# A helical minibinder against a rubrerythrin domain

A tyrosine stood out on the helical face of the target, a rubrerythrin diiron-binding domain-containing protein from unclassified Elusimicrobiota, where both helices of a 78-residue minibinder met it. The complexes described here were modelled, and every binding outcome was a prediction drawn from them rather than a measurement.

Target sequence: MKKINSLEFALNFEAKGTALYLKLAKNTKNIISKQLFYSLASQEVDHAKKADEIYEVLGKGEKNKNVLSKILPSVELSLKEFFLKAKNIDLKKDIQNIKGYELAMEMEIKGYNVYKNFSKDANNVLESNFFEKLMAQEKEHLDSLRNVYYYLTDTGDWFEEEESKVWSWMNI

Starting binder: MKEKDDEDREEARKELREFFDEQVEEFRKIYKLIEKIREALSNDETVEEAEEEIDEELENQVESIEEIIEAREEKRED

Modelled complex:
């Protein structure tokens, strides 16, 4: 069986991620969760656009062109700005949809592992660098989900994931 | 590795690529709505109108993507 092109897989995966985050965002009333999921949806849309840009460049034979669209602000920075502006809002109101966080974390872990393999198997620098960037961003998305989940549930239980980043600014 | 099977897989790849070209244009529209929503949330403003605008398109898009992927996978298993 012929292997699916890794960029075609990435386009599909990021489109599904966008759809998941938009659905989770629409269906939650908790405002910081809603902001998180919409921010993550924006990131997934950006990933799909960048995969399409690289796919088109490679299809035209421009294999050494290193042109990616501008990088969006990180999810952490976006949420920090929101958190600081929202100090008169009860950010823990209407906590629902904990299963949505679990589904999202599973998706991000899958993306991380798949993109790690695509980066290793890439035959050119443009693809390799793209997948390394996506892999790192999937890790940041996972960290974002864990930090907001921890904040909302007041649990001291960190998920057992090596090198997870903890957002100290959420411990207020 | 039949010649017909290789042609079927190549056609499926082309169909998926064309599908995603169309989806990227739709996601550009969704991206602008998402950014509008994020700004409104930051200003403690209502977002229901923008959420309604995305909602039906999102469900149709997810169903369409899933149907296309399932059709591609069934062809490959044959």
């Amino acid at each position: 069986m012929k292997k699916i092109n890794s960029l075609e897989f990435a386009l599909n995966f990021e489109a599904k991620g966008t759809a998941l985050y938009l659905k989770l965002a629409k269906n939650t009333k908790n405002i910081i969760s809603k902001q998180l999921f919409y921010s993550l949806a924006s990131q997934e849309v950006d990933h799909a656009k960048k995969a399409d840009e690289i796919y088109e460049v490679l299809g035209k034979g421009e294999k050494n062109k290193n042109v990616l669209s501008k990088i969006l602000p990180s999810v952490e920075l976006s949420l920090k700005e929101f958190f600081l502006k929202a100090k008169n809002i009860d950010l823990k109101k209407d906590i629902q949809n904990i299963k949505g966080y679990e589904l999202a974390m599973e998706m991000e872990i899958k993306g991380y592992n798949v993109y790690k393999n695509f980066s290793k198997d890439a035959n050119n620098v443009l693809e390799s660098n793209f997948f390394e960037k996506l892999m790192a961003q999937e890790k940041e998305h996972l960290d974002s989900l864990r930090n907001v989940y921890y904040y909302l549930t007041d649990t001291g239980d960190w998920f057992e994931e090596e090198e997870s980043k903890v957002w100290s600014w959420m411990n207020i | 590795m039949k010649e017909k099977d290789d042609e079927d897989r190549e056609e499926a790849r082309k169909e998926l690529r064309e599908f995603f070209d169309e989806q990227v244009e739709e996601f550009r529209k969704i991206y602008k709505l998402i950014e509008k929503i994020r700004e409104a949330l930051s200003n403690d403003e209502t977002v229901e109108e923008a959420e309604e605008e995305i909602d039906e398109e999102l469900e149709n898009q997810v169903e369409s993507i899933e149907e296309i992927i399932e059709a591609r996978e069934e062809k490959r298993e044959d």

That tyrosine, target Tyr38, lay against the binder's Ile34, Ile37, Arg38 and Leu41 from helix 1 and Glu51 from helix 2. Each variant was built on, and compared with, the best design so far, called the reference.

## The middle of the interface

Arg9Glu/Tyr31Arg was predicted to be tolerated, ranking about level with the start, which remained the reference. In helix 1, Tyr31 had rested on target Ser42, Val45 and Leu72. Arginine kept the valine contact and paired with target Asp46, perhaps trading packing evenly for charge attraction. Position 9 exchanged a glancing contact with target Met1 for a salt bridge to target Lys63.

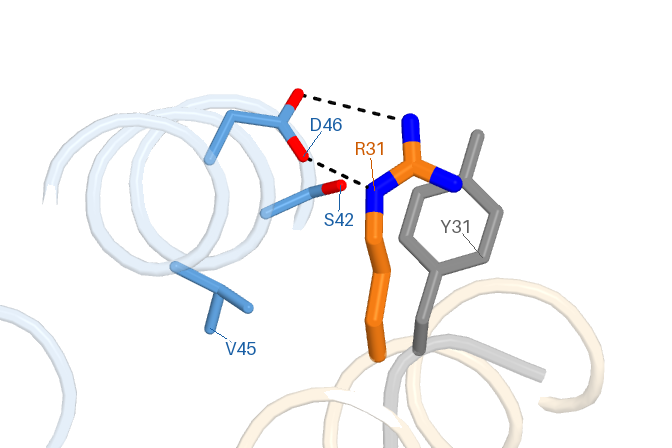
Tyr31Arg, with the old binder laid onto the new pose, showing the old side chain in gray, the new in orange and target Ser42, Val45 and Asp46 in blue. Only one of the repeated predictions is pictured each time, with dashes for its possible hydrogen bonds; the text counts only contacts that most of the models share.

With Phe27Leu/Ile65Leu, predicted affinity rose sharply, and this variant became the reference. Leu27 retained the ring's contacts with target Ala15 and Val45, while Leu65 in helix 2 settled against the same alanine, which isoleucine had only grazed. The binder shifted, bringing its Arg17 into a salt bridge with target Asp52 and its Phe19 onto target Glu8 and Asn12. The leucines may have let the helices seat better, though their contributions could not be separated.

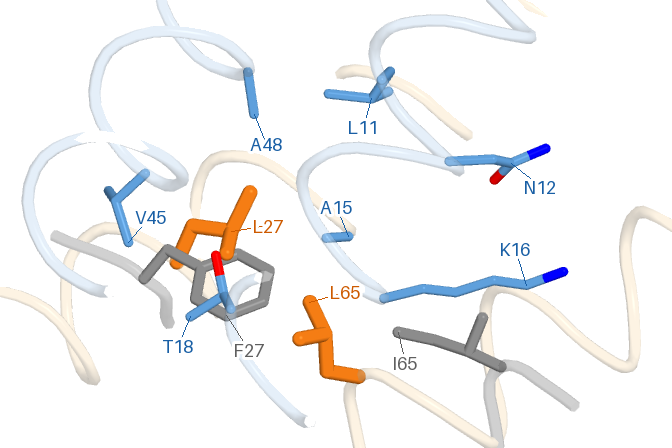
Phe27Leu/Ile65Leu beside target Ala15, Val45 and their neighbours.

Arg13Lys/Val24Ile/Arg38Lys, all in helix 1, ranked higher and was carried forward. The larger Ile24 reached target Lys49 as well as Asp52. Lys38 stayed on target Tyr38, left target Ser39 and hydrogen-bonded to target Ser42, which lost its bond to binder Glu35. Position 13 still only brushed target Tyr55, while binder Glu66 and Glu70 gained salt bridges to target Lys87. Both fuller packing and the new polar contacts could have helped.

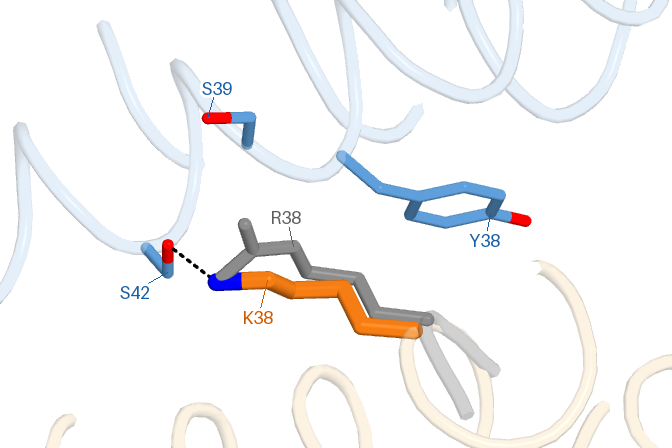
Arg38Lys with target Tyr38, Ser39 and Ser42, the old binder superimposed on the new pose.

Phe20Met/Ile37Val was predicted to be damaging and was set aside. In helix 1, Phe20 had spanned target Leu7, Glu8, Leu11, Asp52 and Tyr55, and methionine kept only the tyrosine. Val37 still met target Tyr38, so replacing a broad, rigid ring with a narrow, flexible chain seemed the likelier cause.

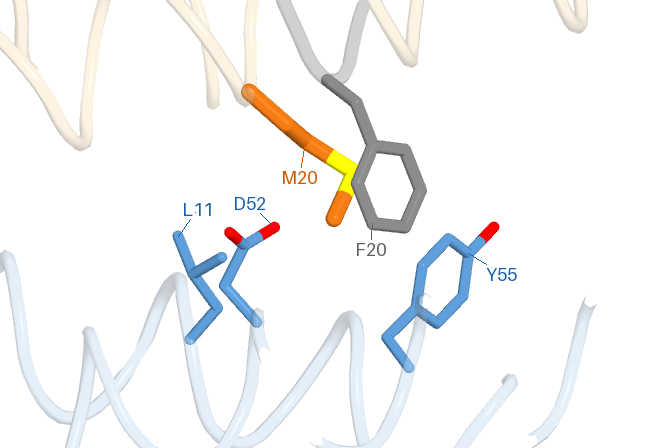
Phe20Met overlaid in the new pose, with target Leu11, Asp52 and Tyr55.

## Helix 2 opposite target Lys26

Predicted affinity fell with Asp55Glu/Arg72Tyr. In the reference, Asp55 formed a salt bridge with target Lys26 and Arg72 with target Glu8; each replacement merely skimmed that partner. Tyrosine lacked the positive charge, and glutamate, although still acidic, probably placed its carboxylate less well with its extra methylene.

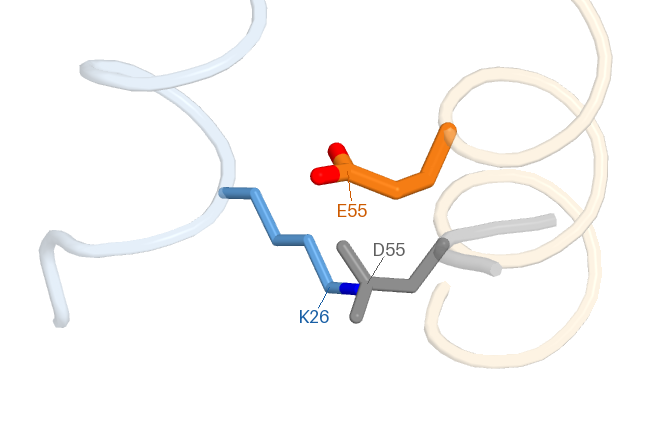
Asp55Glu overlaid in the new pose, beside target Lys26.

Glu15Gln/Asp55Glu ranked far lower. Position 15 in helix 1 had no lasting contact before or after. The binder adopted a different pose, in which Glu55 lay against target Leu22, Lys26 and Tyr38, hydrogen-bonded to the tyrosine and moved its salt bridge to target Lys34. These added local contacts apparently did not compensate for the rearrangement.

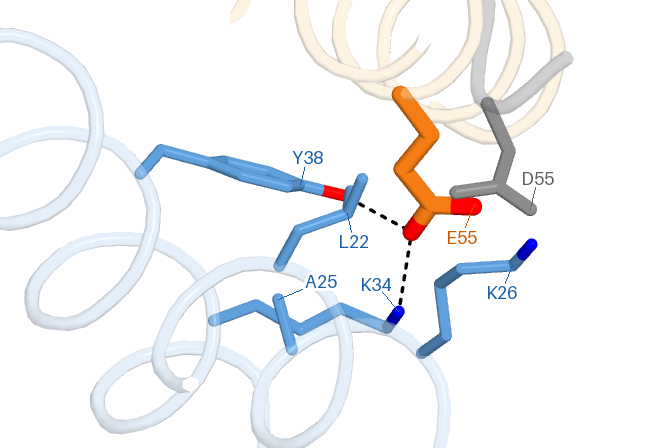
Asp55Glu overlaid in the new pose, among target Leu22, Lys26, Lys34 and Tyr38.

Leu16Tyr/Phe19His/Asp55Ala was predicted to be severely damaging. On helix 1, Leu16 had covered target Glu8 and Tyr55, and Phe19 target Glu8, Leu11 and Asn12. In a different pose, Tyr16 and His19 only grazed target Val67 and Glu53, respectively. Ala55 touched target Lys26 but had no charge to offer it. Lost hydrophobic packing and the lost ion pair were both plausible causes.

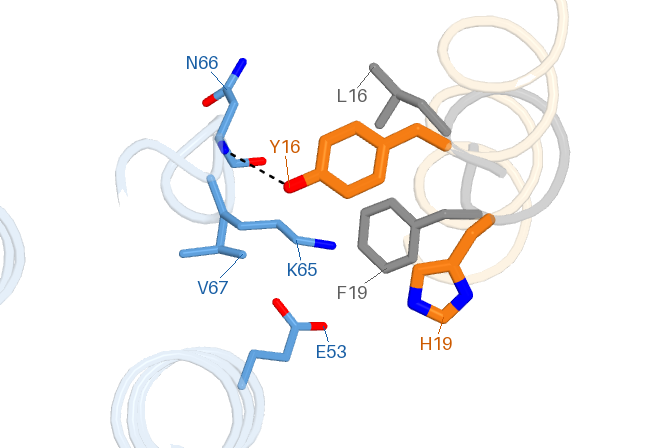
Leu16Tyr/Phe19His overlaid in the new pose, near target Glu53, Lys65, Asn66 and Val67.

## The charged rim and neighbouring packing

Arg17Glu/Ile34Leu/Arg76Glu brought a steep fall in predicted affinity. Arg17 had paired with target Asp52 and Glu56, whereas glutamate simply lay against target Tyr55. Near the end of helix 2, Arg76 had engaged the target's Lys2 backbone, Ile4 and Glu76; its replacement sat near the like charge of target Glu8. Leu34 preserved the contacts with target Leu22, Tyr38, Ala41 and Ser42, which pointed suspicion at the charge reversals.

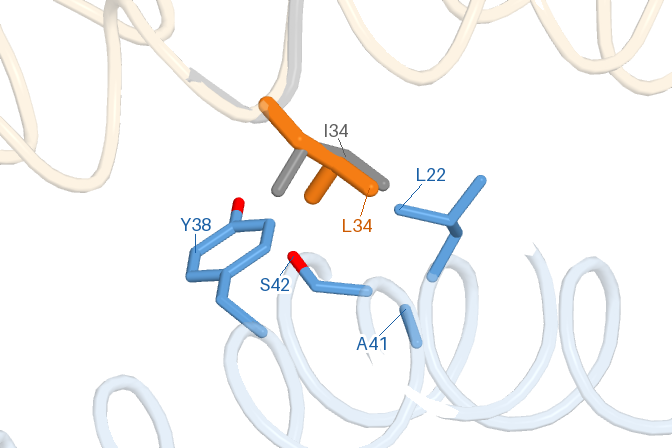
Ile34Leu overlaid in the new pose, with target Leu22, Tyr38, Ala41 and Ser42.

Val62Ala/Glu66Ala, midway along helix 2, ranked lower than the reference. Val62 had touched target Ala19 and Glu66 had paired with target Lys87, but neither alanine held a steady contact. The binder shifted and its Phe19 left target Leu11 and Asn12, suggesting that trimming one helix could unsettle the other.

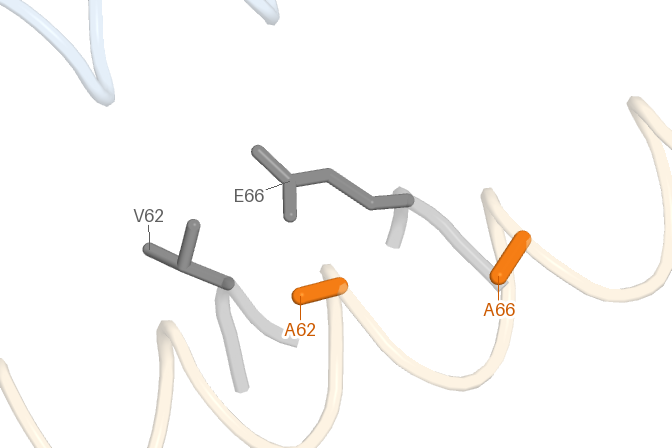
Val62Ala/Glu66Ala overlaid in the new pose, with no target residue near enough to draw.

Glu10Gln/Ile37Leu/Glu77His left predicted affinity about unchanged and was not adopted. Position 10 stayed clear of the target, and Leu37 met target Tyr38 as isoleucine had. His77 gave up a salt bridge to target Lys80 and most of the contact with target Met1, so these interactions at the binder's tip appeared dispensable.

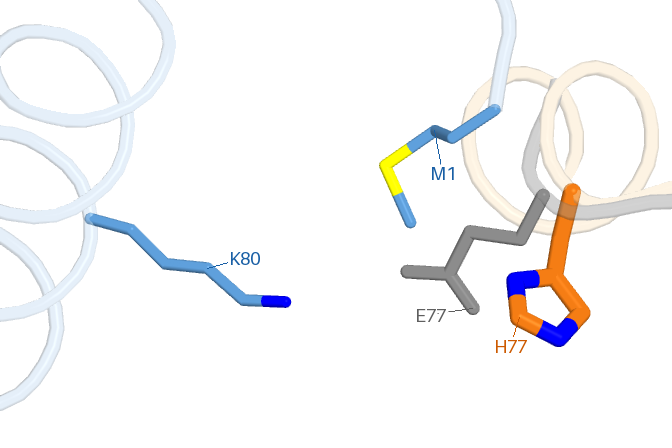
Glu77His beside target Met1 and Lys80.

For Phe19Trp/Tyr31Arg/Arg76Ile, predicted affinity fell. Trp19 kept the partners of phenylalanine, and Arg31 again paired with target Asp46 while contacting target Ser42 and Val45. Ile76 stayed on target Ile4 but could supply neither arginine's backbone hydrogen bond nor its salt bridge. Since Tyr31Arg had been tolerated in an earlier background, position 76 was a reasonable suspect, although tryptophan's bulk could also have mattered.

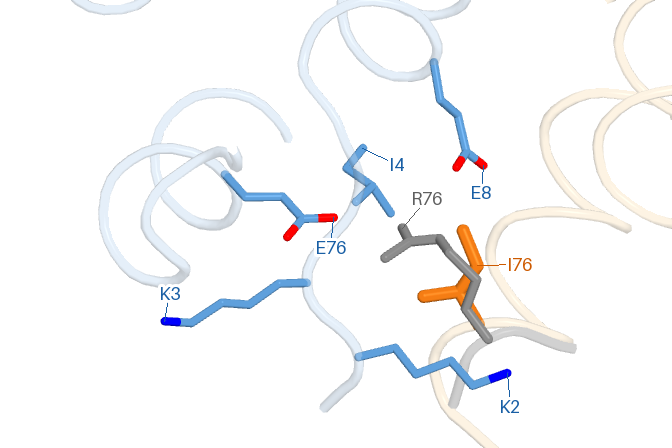
Arg76Ile with target Lys2, Ile4, Glu8 and Glu76.

## The hydrophobic face of helix 1

Leu16Met/Gln23Leu was predicted to be tolerated, with no clear gain, so the reference stood. Met16 took over leucine's contacts with target Glu8 and Tyr55, and Leu23 reached target Ala15 in addition to Leu11. Binder Phe19 and Phe20 lost target Asn12 and Leu7, respectively, possibly cancelling any benefit.

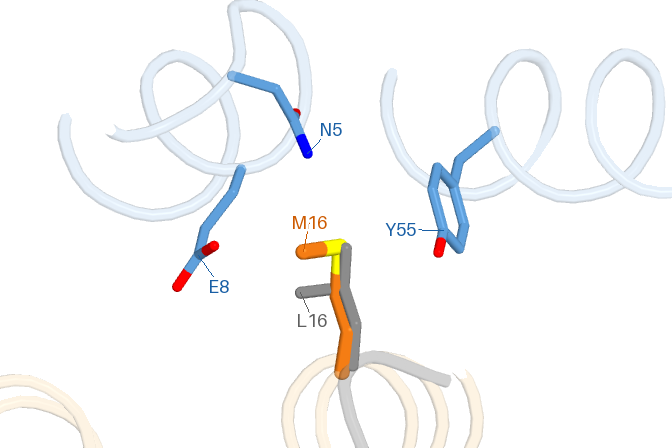
Leu16Met beside target Asn5, Glu8 and Tyr55.

Asp8Lys/Phe20Met/Ile34Thr ranked far lower. Position 8 remained without a steady partner, but the pose shifted, and both Met20 and Thr34 lost hold of the patches their predecessors had covered. Binder Arg17 also lost its salt bridges. Removing the ring while putting a small polar residue opposite target Leu22 and Tyr38 probably loosened helix 1 at widely separated points.

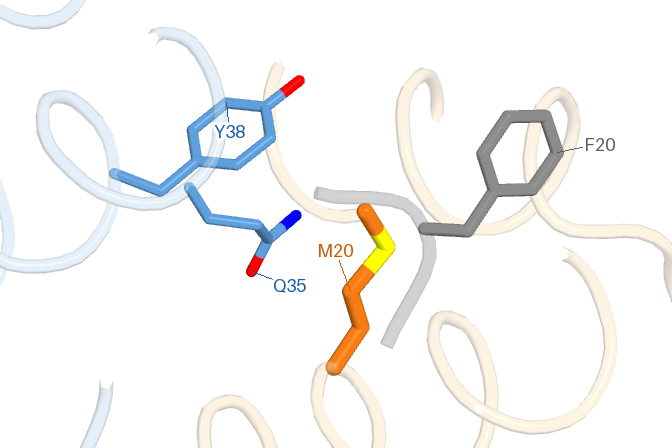
Phe20Met overlaid in the new pose, with target Gln35 and Tyr38.

Predicted affinity fell markedly with Phe19His/Leu27Phe. His19 lost the contacts with target Glu8, Leu11 and Asn12. The restored Phe27 reached target Thr18 and Ala48 as well as Ala15 and Val45, yet the binder shifted and its Phe20 left target Leu7 and Asp52. The ring may have acted as a wedge, but the polar histidine, already seen in another low-ranking variant, could equally have been responsible.

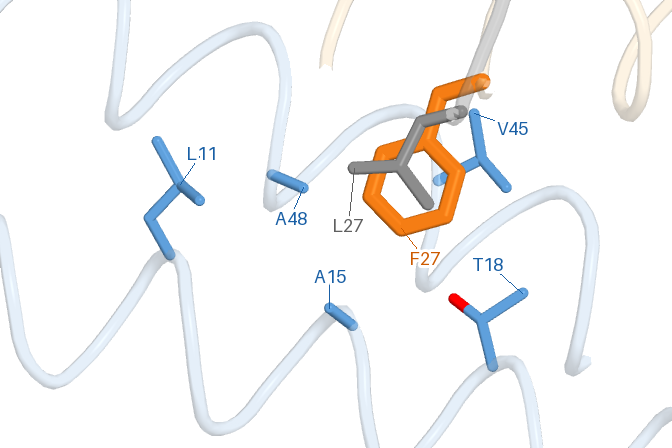
Leu27Phe among target Leu11, Ala15, Thr18, Val45 and Ala48.

## Helix 2 beside target Lys34 and Tyr38

Glu51Asp/Leu58Tyr/Ile69Lys was predicted to be strongly damaging. The shorter Asp51 kept the salt bridge to target Lys34 but lost the hydrogen bond to target Tyr38. Tyr58 stayed on target Leu22, adding contact with target Lys26 and a hydrogen bond to the target's Lys23 backbone. Lys69 touched target Asn12 and placed a positive side chain against target Lys16, where isoleucine had lain. Shorter reach, extra bulk and repulsion might each have contributed.

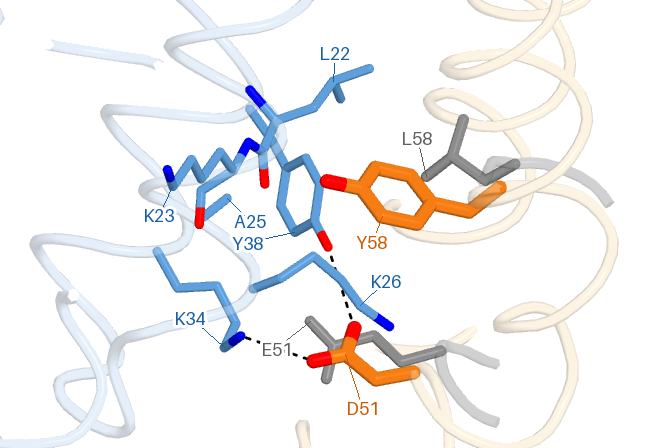
Glu51Asp/Leu58Tyr with target Leu22, Lys23, Lys26, Lys34 and Tyr38.

Glu11Lys/Glu51Gln/Arg76Ile ranked lower. Position 11 in helix 1 had no stable partner in either form. Neutral Gln51 lost both target Lys34 and Tyr38, and Ile76, lacking arginine's polar bonds, only brushed target Ile4 and Glu8. The likely cost was weaker attachment at both ends of helix 2.

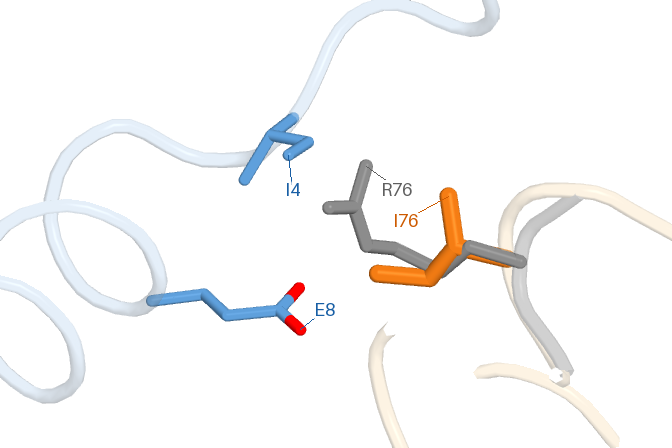
Arg76Ile overlaid in the new pose, near target Ile4 and Glu8.

## The interface as a whole

The best design was the third variant, carrying Arg13Lys/Val24Ile/Phe27Leu/Arg38Lys/Ile65Leu. It ranked far higher than the start, and its interface was predicted with confidence.

Final binder: MKEKDDEDREEAKKELREFFDEQIEELRKIYKLIEKIKEALSNDETVEEAEEEIDEELENQVESLEEIIEAREEKRED

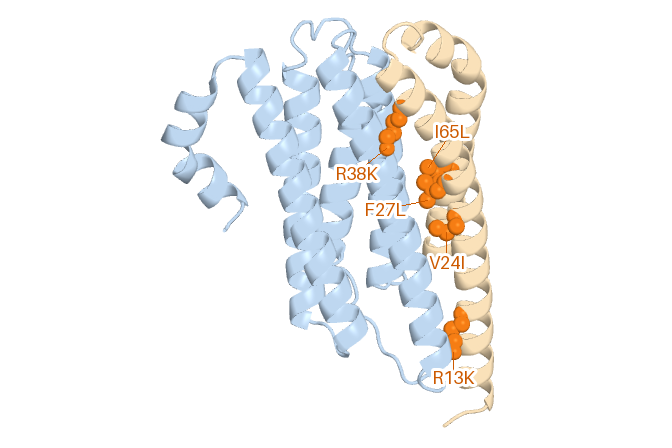
The whole final complex, with the target pale blue, the binder pale orange and side chains that differ from the start as orange spheres.

The predictions favored a hydrophobic stripe sized to the surface beneath it: binder Phe19 and Phe20 around target Leu11, Ile24 against target Lys49 and Asp52, leucines at 27 and 65 over target Ala15, and Ile34 beside target Leu22 and Tyr38. Binder positions 16, 23, 31, 37 and 77 appeared more accommodating.

Around that stripe, they favored complementary charge: binder Arg17, Arg72 and Arg76 facing target acids, and binder Glu51, Asp55 and Glu66 facing target Lys34, Lys26 and Lys87, respectively. Because substitutions came in groups, these individual preferences remained inferences. Taken together, the predictions argued against reversing or removing those charges, changing the length of the acids at binder positions 51 and 55, and putting smaller or more polar side chains at binder positions 19, 20, 34 and 62.